Mutating a nanobody against an Alicyclobacillus IDEAL domain protein

The surface this nanobody covered on the IDEAL domain-containing protein from Alicyclobacillus was mostly helical, with a hydrophobic patch bordered by acidic and basic side chains. All structures and binding changes here were computed predictions, not measurements.

Target sequence: MMENTSKQQPTRPPFTPGELSQMADQVVHQAVTSWYRDWLRSQIDEALDARDKVRFHELADEWNQRYAR

Starting nanobody: QVQLQESGGGTVQPGGSLKLSCSAAPEIAGSIEDMGWFRQAPGQEREFVAGIRWKRGRTYYADSVKGRFTISRDNAMNAVYLQMNSVKAEDTAVYYCAATGLIVWIDDEEGYDYWGQGTQVTVSS

Modelled complex:
């Protein structure tokens, strides 16, 4: 009778379920932040091209608050 | 302390070409969002010539220079250039480089924080 003598403990996952959730949230947050930044910059350029001063200043104020030093 | 330095001004004949340069000091170069060229002839108000959205490279021109002048940038040199072609007598002015770390209405001179000392361009027969 052949016994399965190979006993392996599962390797500990590199991350806990809590750590994986935090990493996923960080990835989504970075993607949304990057997308929003690119979107906002393109809207600012379009407003300037259209000579829409009111829209431009609204968008530029948000950009300057979020991203300007 | 000089944070923007213009160069390339001089005398040029009508129909000729001239290239202006503006160098940004390293301490401000990384934070620039907008740069532009303005000019002032004697007895005139300073007027917008050309501007560039630094990070995306989008360019804007006053109607009086559109098709004749080109603004460009060189990220490695922290510099912006104004190529002036087909120059006219009315292009005679002191040309100023301007920059800001904010996104501003590109032709609104009050939005710019840093200014060069100016370089003279004279178009003479």
């Amino acid at each position: 009778m052949m016994e399965n003598t190979s006993k392996q403990q599962p390797t500990r996952p590199p991350f806990t379920p809590g750590e994986l959730s935090q990493m996923a949230d960080q990835v989504v947050h970075q993607a949304v932040t990057s997308w929003y930044r690119d979107w906002l910059r393109s809207q600012i350029d379009e407003a300037l091209d259209a000579r829409d001063k009111v829209r431009f200043h609204e968008l530029a104020d948000e950009w300057n608050q979020r991203y300007a030093r | 302390q000089v944070q923007l330095q213009e160069s390339g001004g001089g005398t040029v004949q009508p129909g000729g070409s001239l290239k202006l340069s503006c160098s940004a000091a390293p301490e401000i170069a990384g934070s620039i969002e907008d740069m532009g060229w303005f000019r002032q002839a004697p007895g005139q108000e300073r007027e917008f010539v050309a501007g560039i959205r630094w990070k995306r490279g989008r360019t804007y021109y006053a109607d009086s220079v559109k098709g004749r002048f080109t603004i460009s940038r060189d990220n490695a040199m922290n510099a912006v250039y104004l190529q002036m072609n087909s120059v006219k007598a009315e292009d005679t002015a002191v040309y100023y480089c301007a920059a800001t770390g904010l996104i501003v209405w590109i032709d609104d001179e009050e939005g710019y924080d840093y200014w060069g000392q100016g370089t003279q361009v004279t178009v003479s027969s």

Numbering runs sequentially along each chain, not by an antibody scheme. The binder's CDR1 and CDR2 faced the target's R41, D45 and D49, while CDR3 lay across I44, L48, F56 and W63. Each round mutated the baseline, meaning the best design so far.

Round 1 tried E33L in CDR1, where the glutamate formed a salt bridge with the target's R41. With E33L, predicted binding held roughly steady, and the baseline stayed. Leucine only grazed the target's W63, and binder R56 lost its bridge to D45, but new packing by binder R53, W54 and I103 may have compensated.

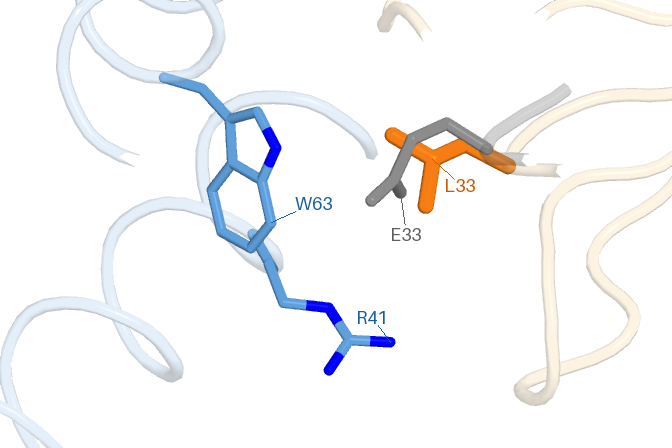
E33L near target R41 and W63, with the old side chain gray, the new one orange and target residues blue. Each close-up shows one of several predicted models, with close polar atoms joined by dashes; the description keeps to bonds found in a majority of the models.

Round 2 combined R58Y/L102Q/V104M. R58 in CDR2 bridged to the target's D49, while in CDR3 L102 lay against N64 and V104 brushed F56. Affinity was predicted to fall. No reliable bound structure emerged, so losing a positive charge beside an acidic patch was only one possible cause.

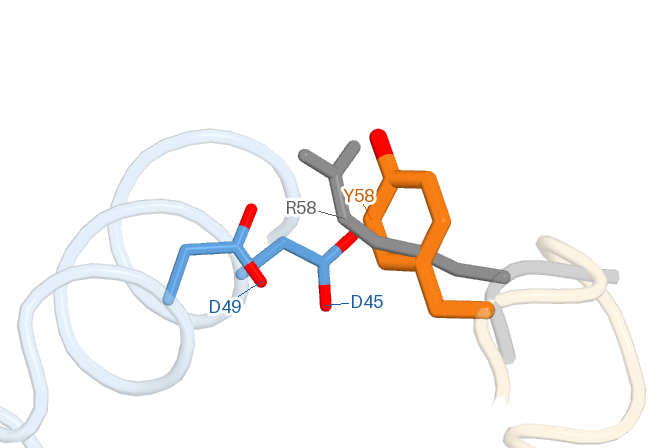
R58Y with target D45 and D49.

Round 3 tested R58K/V104I/I106N, changing two of those positions plus I106, which rested on the target's L48. Predicted recognition was poorer than the baseline's, and the binder could not be placed with confidence. Lysine kept the charge, but its shorter reach or a polar asparagine beside L48 might have hurt.

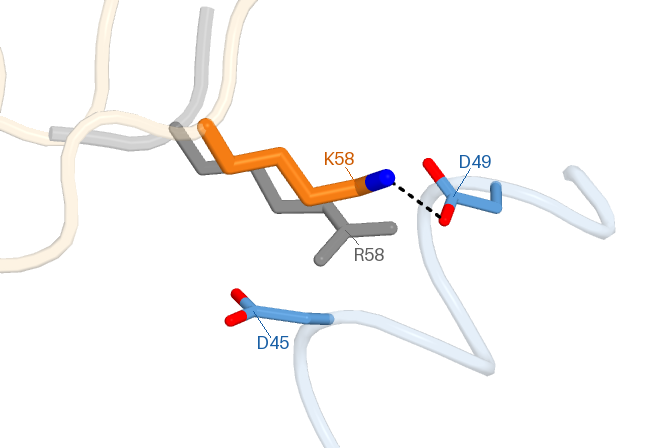
R58K with target D45 and D49.

Round 4 made W105Y, replacing a CDR3 tryptophan nestled against the target's L48, R51, D52, K53 and F56. This shifted predicted binding unfavorably and left the pose uncertain. As a lone mutation, it suggested that the site needed the broad indole, and that a smaller aromatic ring could not fill it.

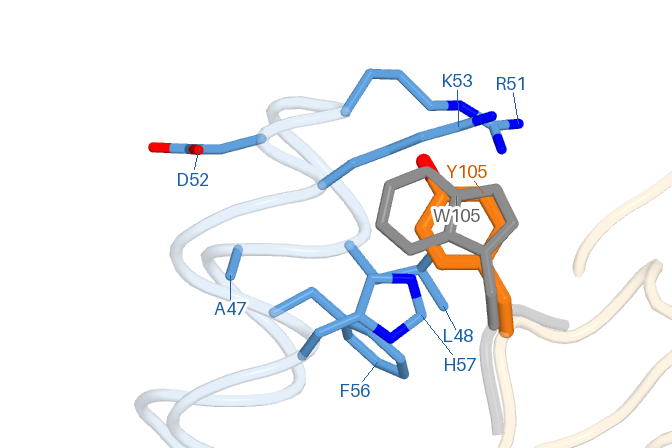
W105Y among target L48, R51, D52, K53 and F56.

Round 5 paired I103V/V104Y. I103 sat against the target's I44, F56 and W63 and made a backbone hydrogen bond to N64, while V104 skimmed F56. The pair strengthened predicted binding and became the baseline. Valine kept those contacts and added A60, tyrosine stayed peripheral, and binder D108 gained a bridge to the target's K53. The loop may have settled better, though neither mutation could take sole credit.

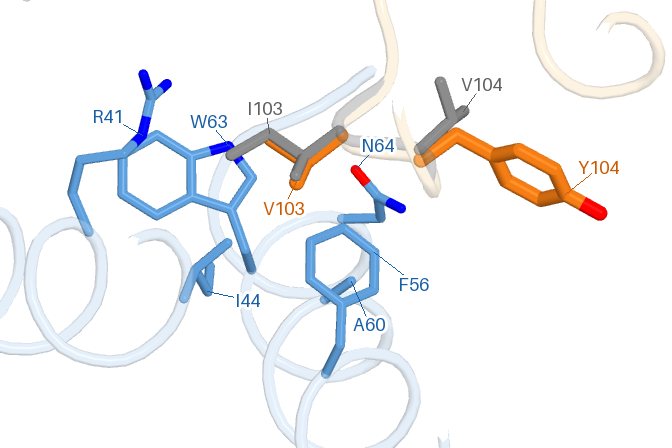
I103V/V104Y with target I44, F56, A60, W63 and N64.

Round 6 tried V103Q, replacing the valine that touched the target's I44, F56, A60, W63 and N64. It was a predicted gain for binding and was carried forward. Glutamine gave up F56 but kept the rest. Binder E33 now reached W63 and binder R53 reached L48, although the D108 bridge disappeared. The longer, flexible side chain perhaps allowed a better overall fit.

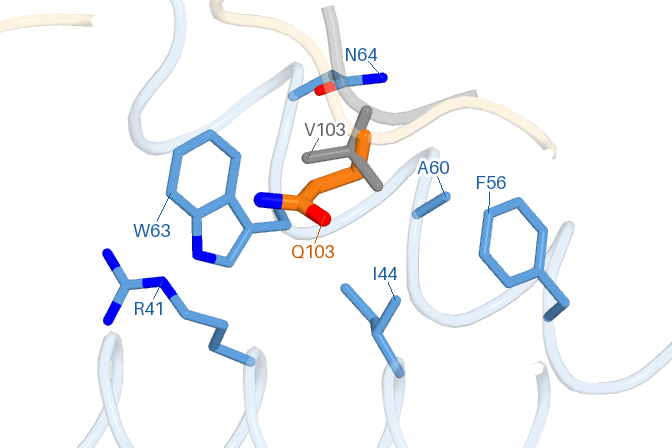
V103Q with target I44, F56, A60, W63 and N64.

Round 7 introduced K55Y/D108E. K55 in CDR2 leaned on the target's R41, and D108 had no consistent contact at that point. With this pair, predicted binding weakened sharply. There was no dependable pose to show which change was responsible.

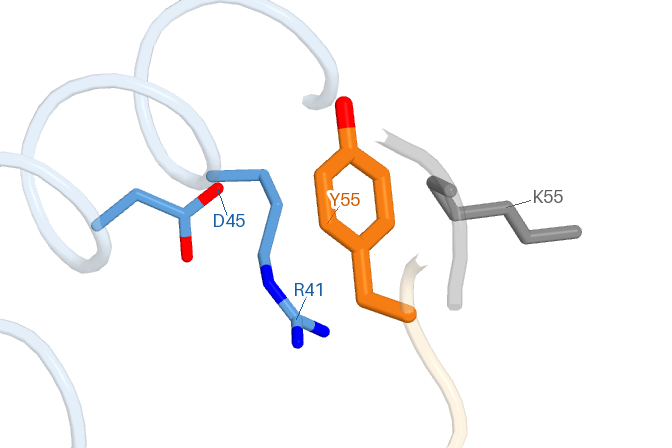
K55Y near target R41 and D45.

Round 8 tested Y60W/G101I/D107L. Y60 touched the target's L48 and hydrogen-bonded to D49, G101 grazed W63, and D107 bridged to R51. Affinity was expected to fall steeply. Tryptophan still bonded to D49, isoleucine found no stable partner, and leucine lay against L48 and R51. Trading a charge pair for nonpolar contact was a plausible cost.

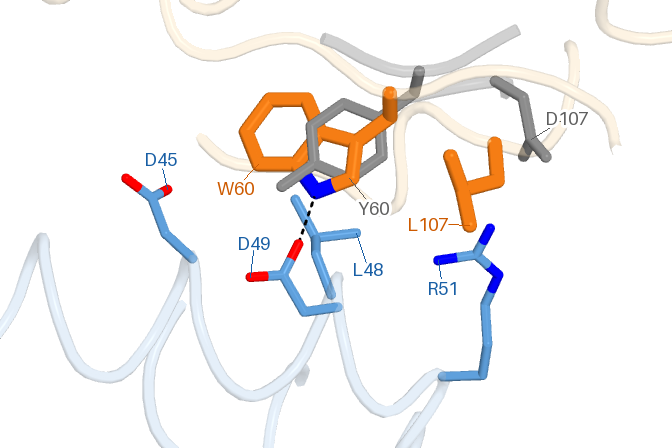
Y60W/D107L with target D45, L48, D49 and R51.

Round 9 combined E33D/R53G/Y60P, at residues that paired with the target's R41, D45 and D49 respectively. Modelled recognition was far poorer than the baseline's, with no credible pose. Three polar contacts were at risk together, and glycine and proline could also have disturbed the CDR2 backbone.

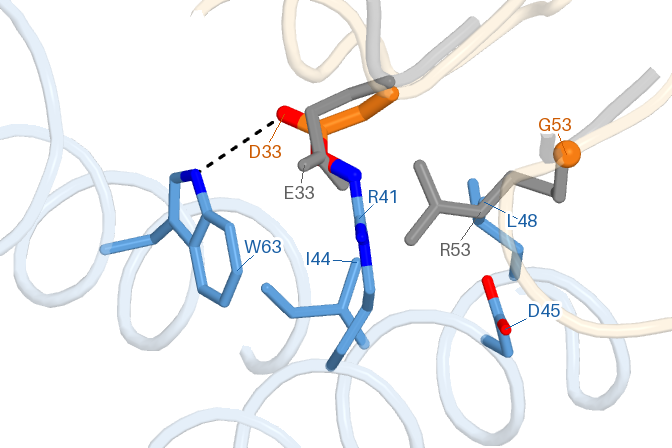
E33D/R53G with target R41, D45, L48 and W63.

Round 10 tried R58Y/Y104M. R58 by now bridged to both E46 and D49 on the target, while Y104 hardly met F56. The pair shifted predicted binding very unfavorably, and the pose was unresolved. Every variant lacking R58 had lost ground, which hinted at a need for arginine, although none changed it alone.

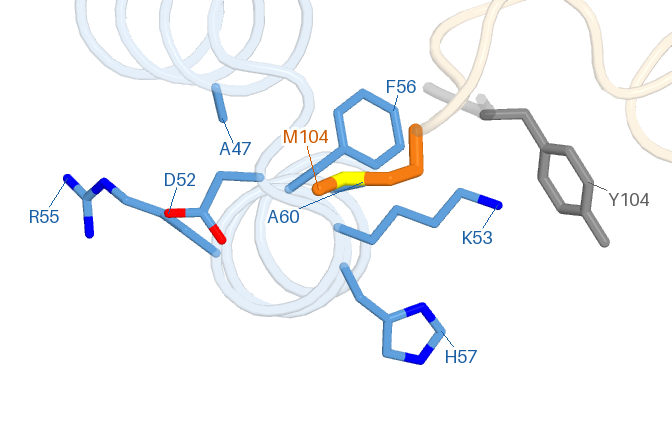
Y104M near target K53, F56 and H57, with the variant laid onto the earlier design's pose.

Round 11 made R53E/Y104N. Binder R53 bridged to the target's D45 and touched L48, and Y104 remained at the edge of F56. The mutations greatly weakened predicted binding. No trustworthy pose was available, but placing glutamate opposite D45 would probably have turned attraction into repulsion.

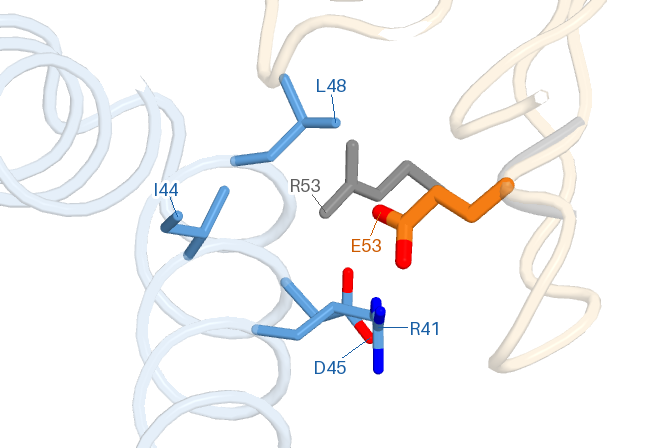
R53E near target D45 and L48, with the variant laid onto the earlier design's pose.

Round 12 tested G101R/Y104N/I106F. The first two positions brushed the target's W63 and F56, and I106 lay on L48. This was a predicted loss for binding. Arginine grazed W63 and R69, asparagine stayed marginal, and phenylalanine added contact with R51. Those contacts did not explain the decline.

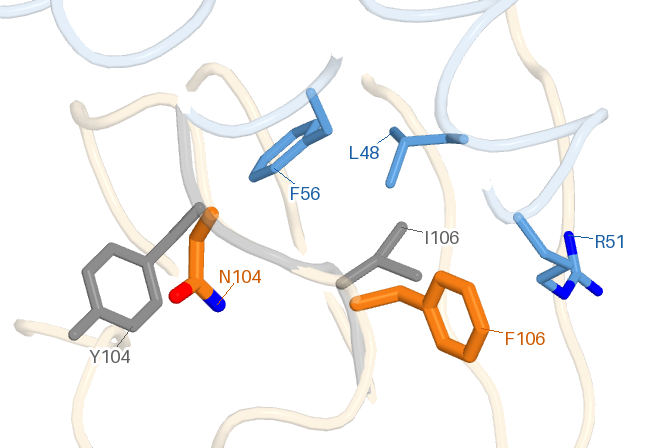
I106F/Y104N with target L48, R51 and F56.

Round 13 combined K55Y/G101T/D107E, at residues that rested on the target's R41, grazed W63 and bridged to R51, respectively. With these, predicted binding improved, and all three entered the baseline. Tyrosine spread across D38, R41 and S42 and hydrogen-bonded to the D38 backbone. Threonine stayed peripheral, glutamate kept the R51 bridge, and binder R58 took over from R56 in bridging to D45. The ring's wider coverage may have helped, but K55Y had also been in round 7, so its accompanying mutations apparently mattered.

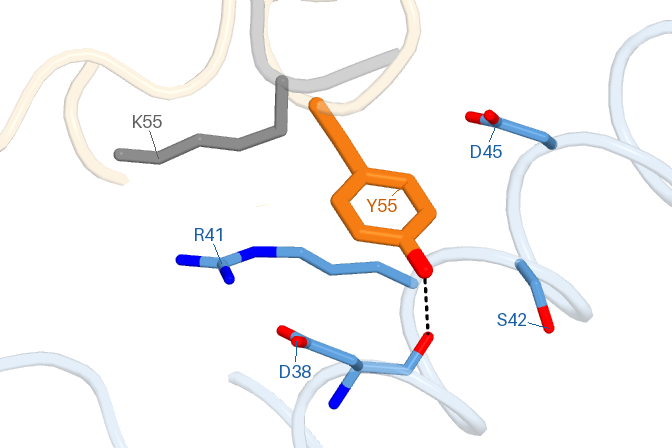
K55Y with target D38, R41, S42 and D45.

Round 14 changed the same positions with Y55M/T101I/E107W, replacing the ring on the target's D38, R41 and S42, the threonine near W63 and the acid paired with R51. Affinity was predicted to fall. Methionine held only R41, isoleucine had no lasting contact, and tryptophan lay on L48 and R51. Reduced coverage and lost salt bridges, including two from binder R58, were likely contributors.

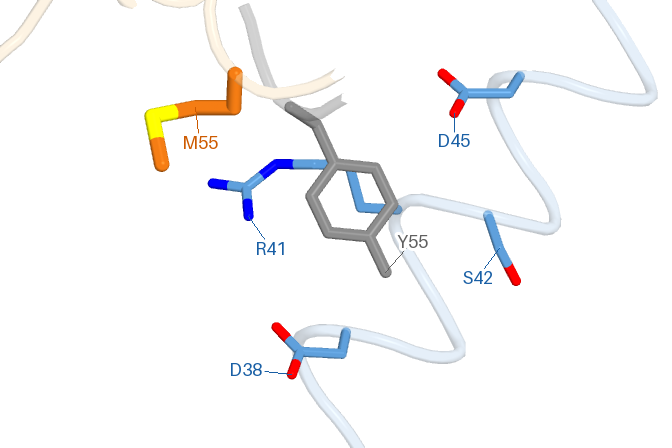
Y55M with target D38, R41, S42 and D45.

Round 15 tried Q103P, where glutamine touched the target's I44, A60 and W63 and bonded through its backbone to N64. Predicted recognition was poorer than the baseline's. Proline kept I44 and W63 but lost A60 and the hydrogen bond, and binder Y55 slipped off D38 and S42. Proline's rigid ring and missing backbone NH probably suited this position badly.

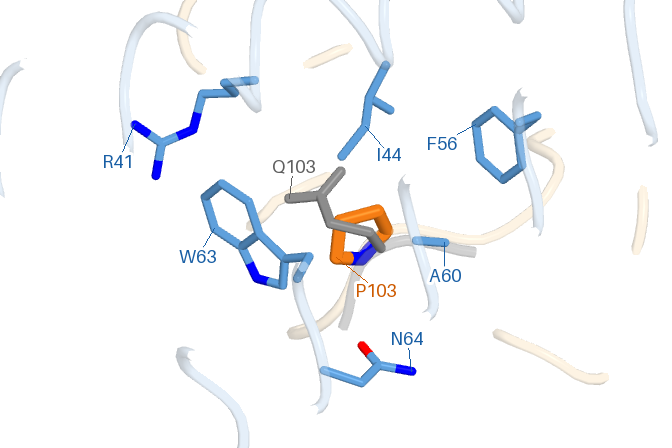
Q103P with target I44, A60, W63 and N64.

Round 16 paired Y55F/Y104L. Y55 covered the target's D38, R41 and S42, while Y104 just reached F56. The pair left predicted binding about where it was, and the baseline was retained. Phenylalanine kept the packing without the D38 hydrogen bond, suggesting that the ring mattered more than the hydroxyl. Leucine remained peripheral.

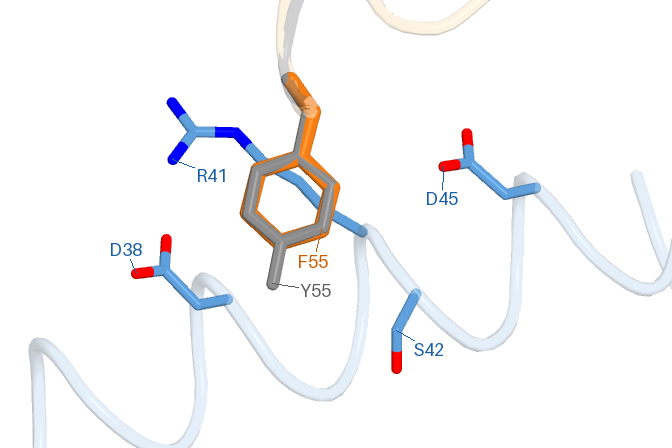
Y55F with target D38, R41, S42 and D45.

Round 17 tested R56K/Q103H/Y104I. Binder R56 and Y104 only skimmed the target's D45 and F56, while Q103 held I44, A60, W63 and N64. The set markedly weakened predicted binding. Histidine kept the packing but lost the backbone bond to N64, and the other two stayed marginal. That bond was a possible cause, though hardly a full explanation for so large a drop.

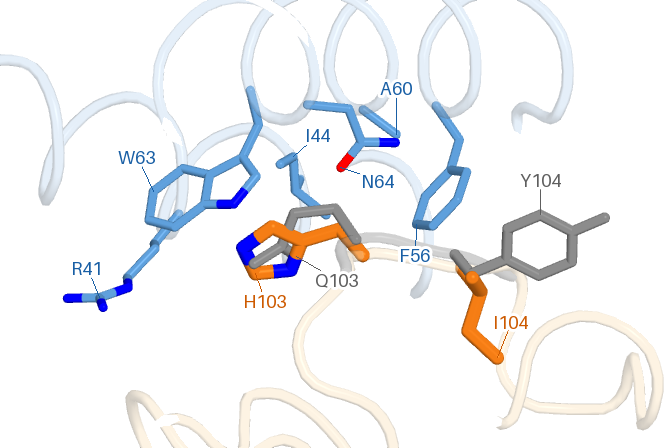
Q103H/Y104I with target I44, F56, A60, W63 and N64.

Round 18 made Y60F, removing the hydroxyl from a ring that touched the target's L48 and hydrogen-bonded to D49. It was a predicted loss for binding. Phenylalanine kept only L48, and binder R58 lost its bridges to D45 and E46. This hydroxyl seemed to support the surrounding polar network.

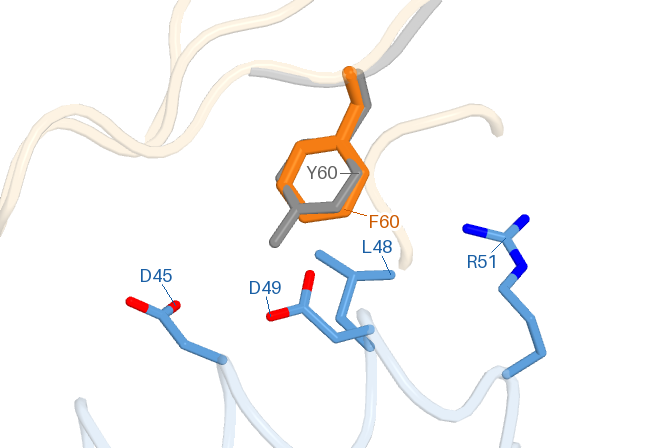
Y60F with target D45, L48, D49 and R51.

Round 19 combined Y55N/Y60F/Q103Y, at the residues covering the target's D38, R41 and S42, bonding to D49, and lying against I44, A60 and W63. With these, predicted binding weakened greatly. Asparagine and the new tyrosine both hydrogen-bonded to R41, but binder E33 lost its bridge to that arginine, and the D38, S42 and D49 contacts of positions 55 and 60 were gone. The new bonds apparently could not offset those losses.

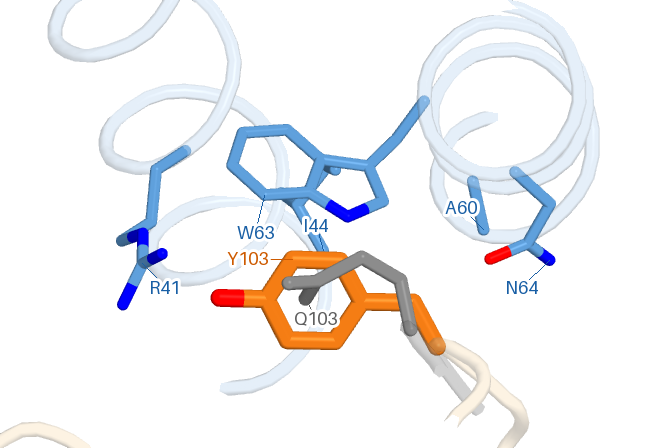
Q103Y with target R41, I44, A60, W63 and N64.

The best design came from round 13 and carried K55Y/G101T/I103Q/V104Y/D107E relative to the start. It was predicted to bind far better than the starting nanobody, with moderate confidence in the modelled interface.

Final nanobody: QVQLQESGGGTVQPGGSLKLSCSAAPEIAGSIEDMGWFRQAPGQEREFVAGIRWYRGRTYYADSVKGRFTISRDNAMNAVYLQMNSVKAEDTAVYYCAATTLQYWIEDEEGYDYWGQGTQVTVSS

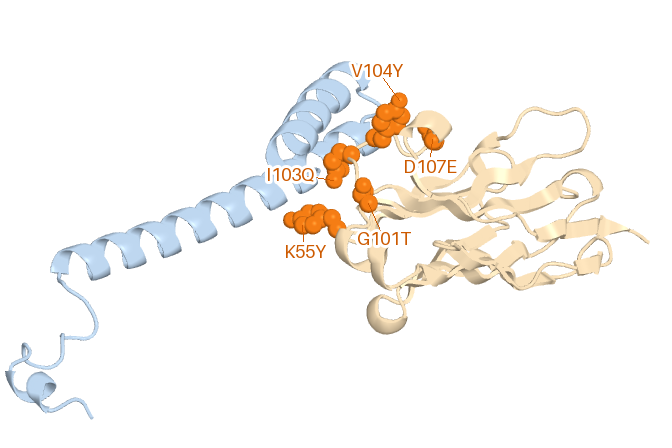
The final complex, with the target pale blue, the binder pale orange and side chains that differ from the start as orange spheres.

On the target's hydrophobic patch, the predictions favored tryptophan at binder position 105, against L48 and F56, and glutamine at 103, against I44, A60 and W63 with its backbone bonded to N64. Along the acidic stretch of D45, E46 and D49, they favored arginines at 53 and 58 and a tyrosine at 60. An aromatic ring at 55 suited D38, R41 and S42, and an acid at 107 suited R51, although the evidence for 53, 55, 58 and 107 came only from combined mutations. Position 33 tolerated leucine, and 101 and 104 made little direct contact. The predictions argued most directly against shrinking W105, putting proline at 103 or removing the Y60 hydroxyl, and more tentatively against giving up the charges at 53, 58 and 107.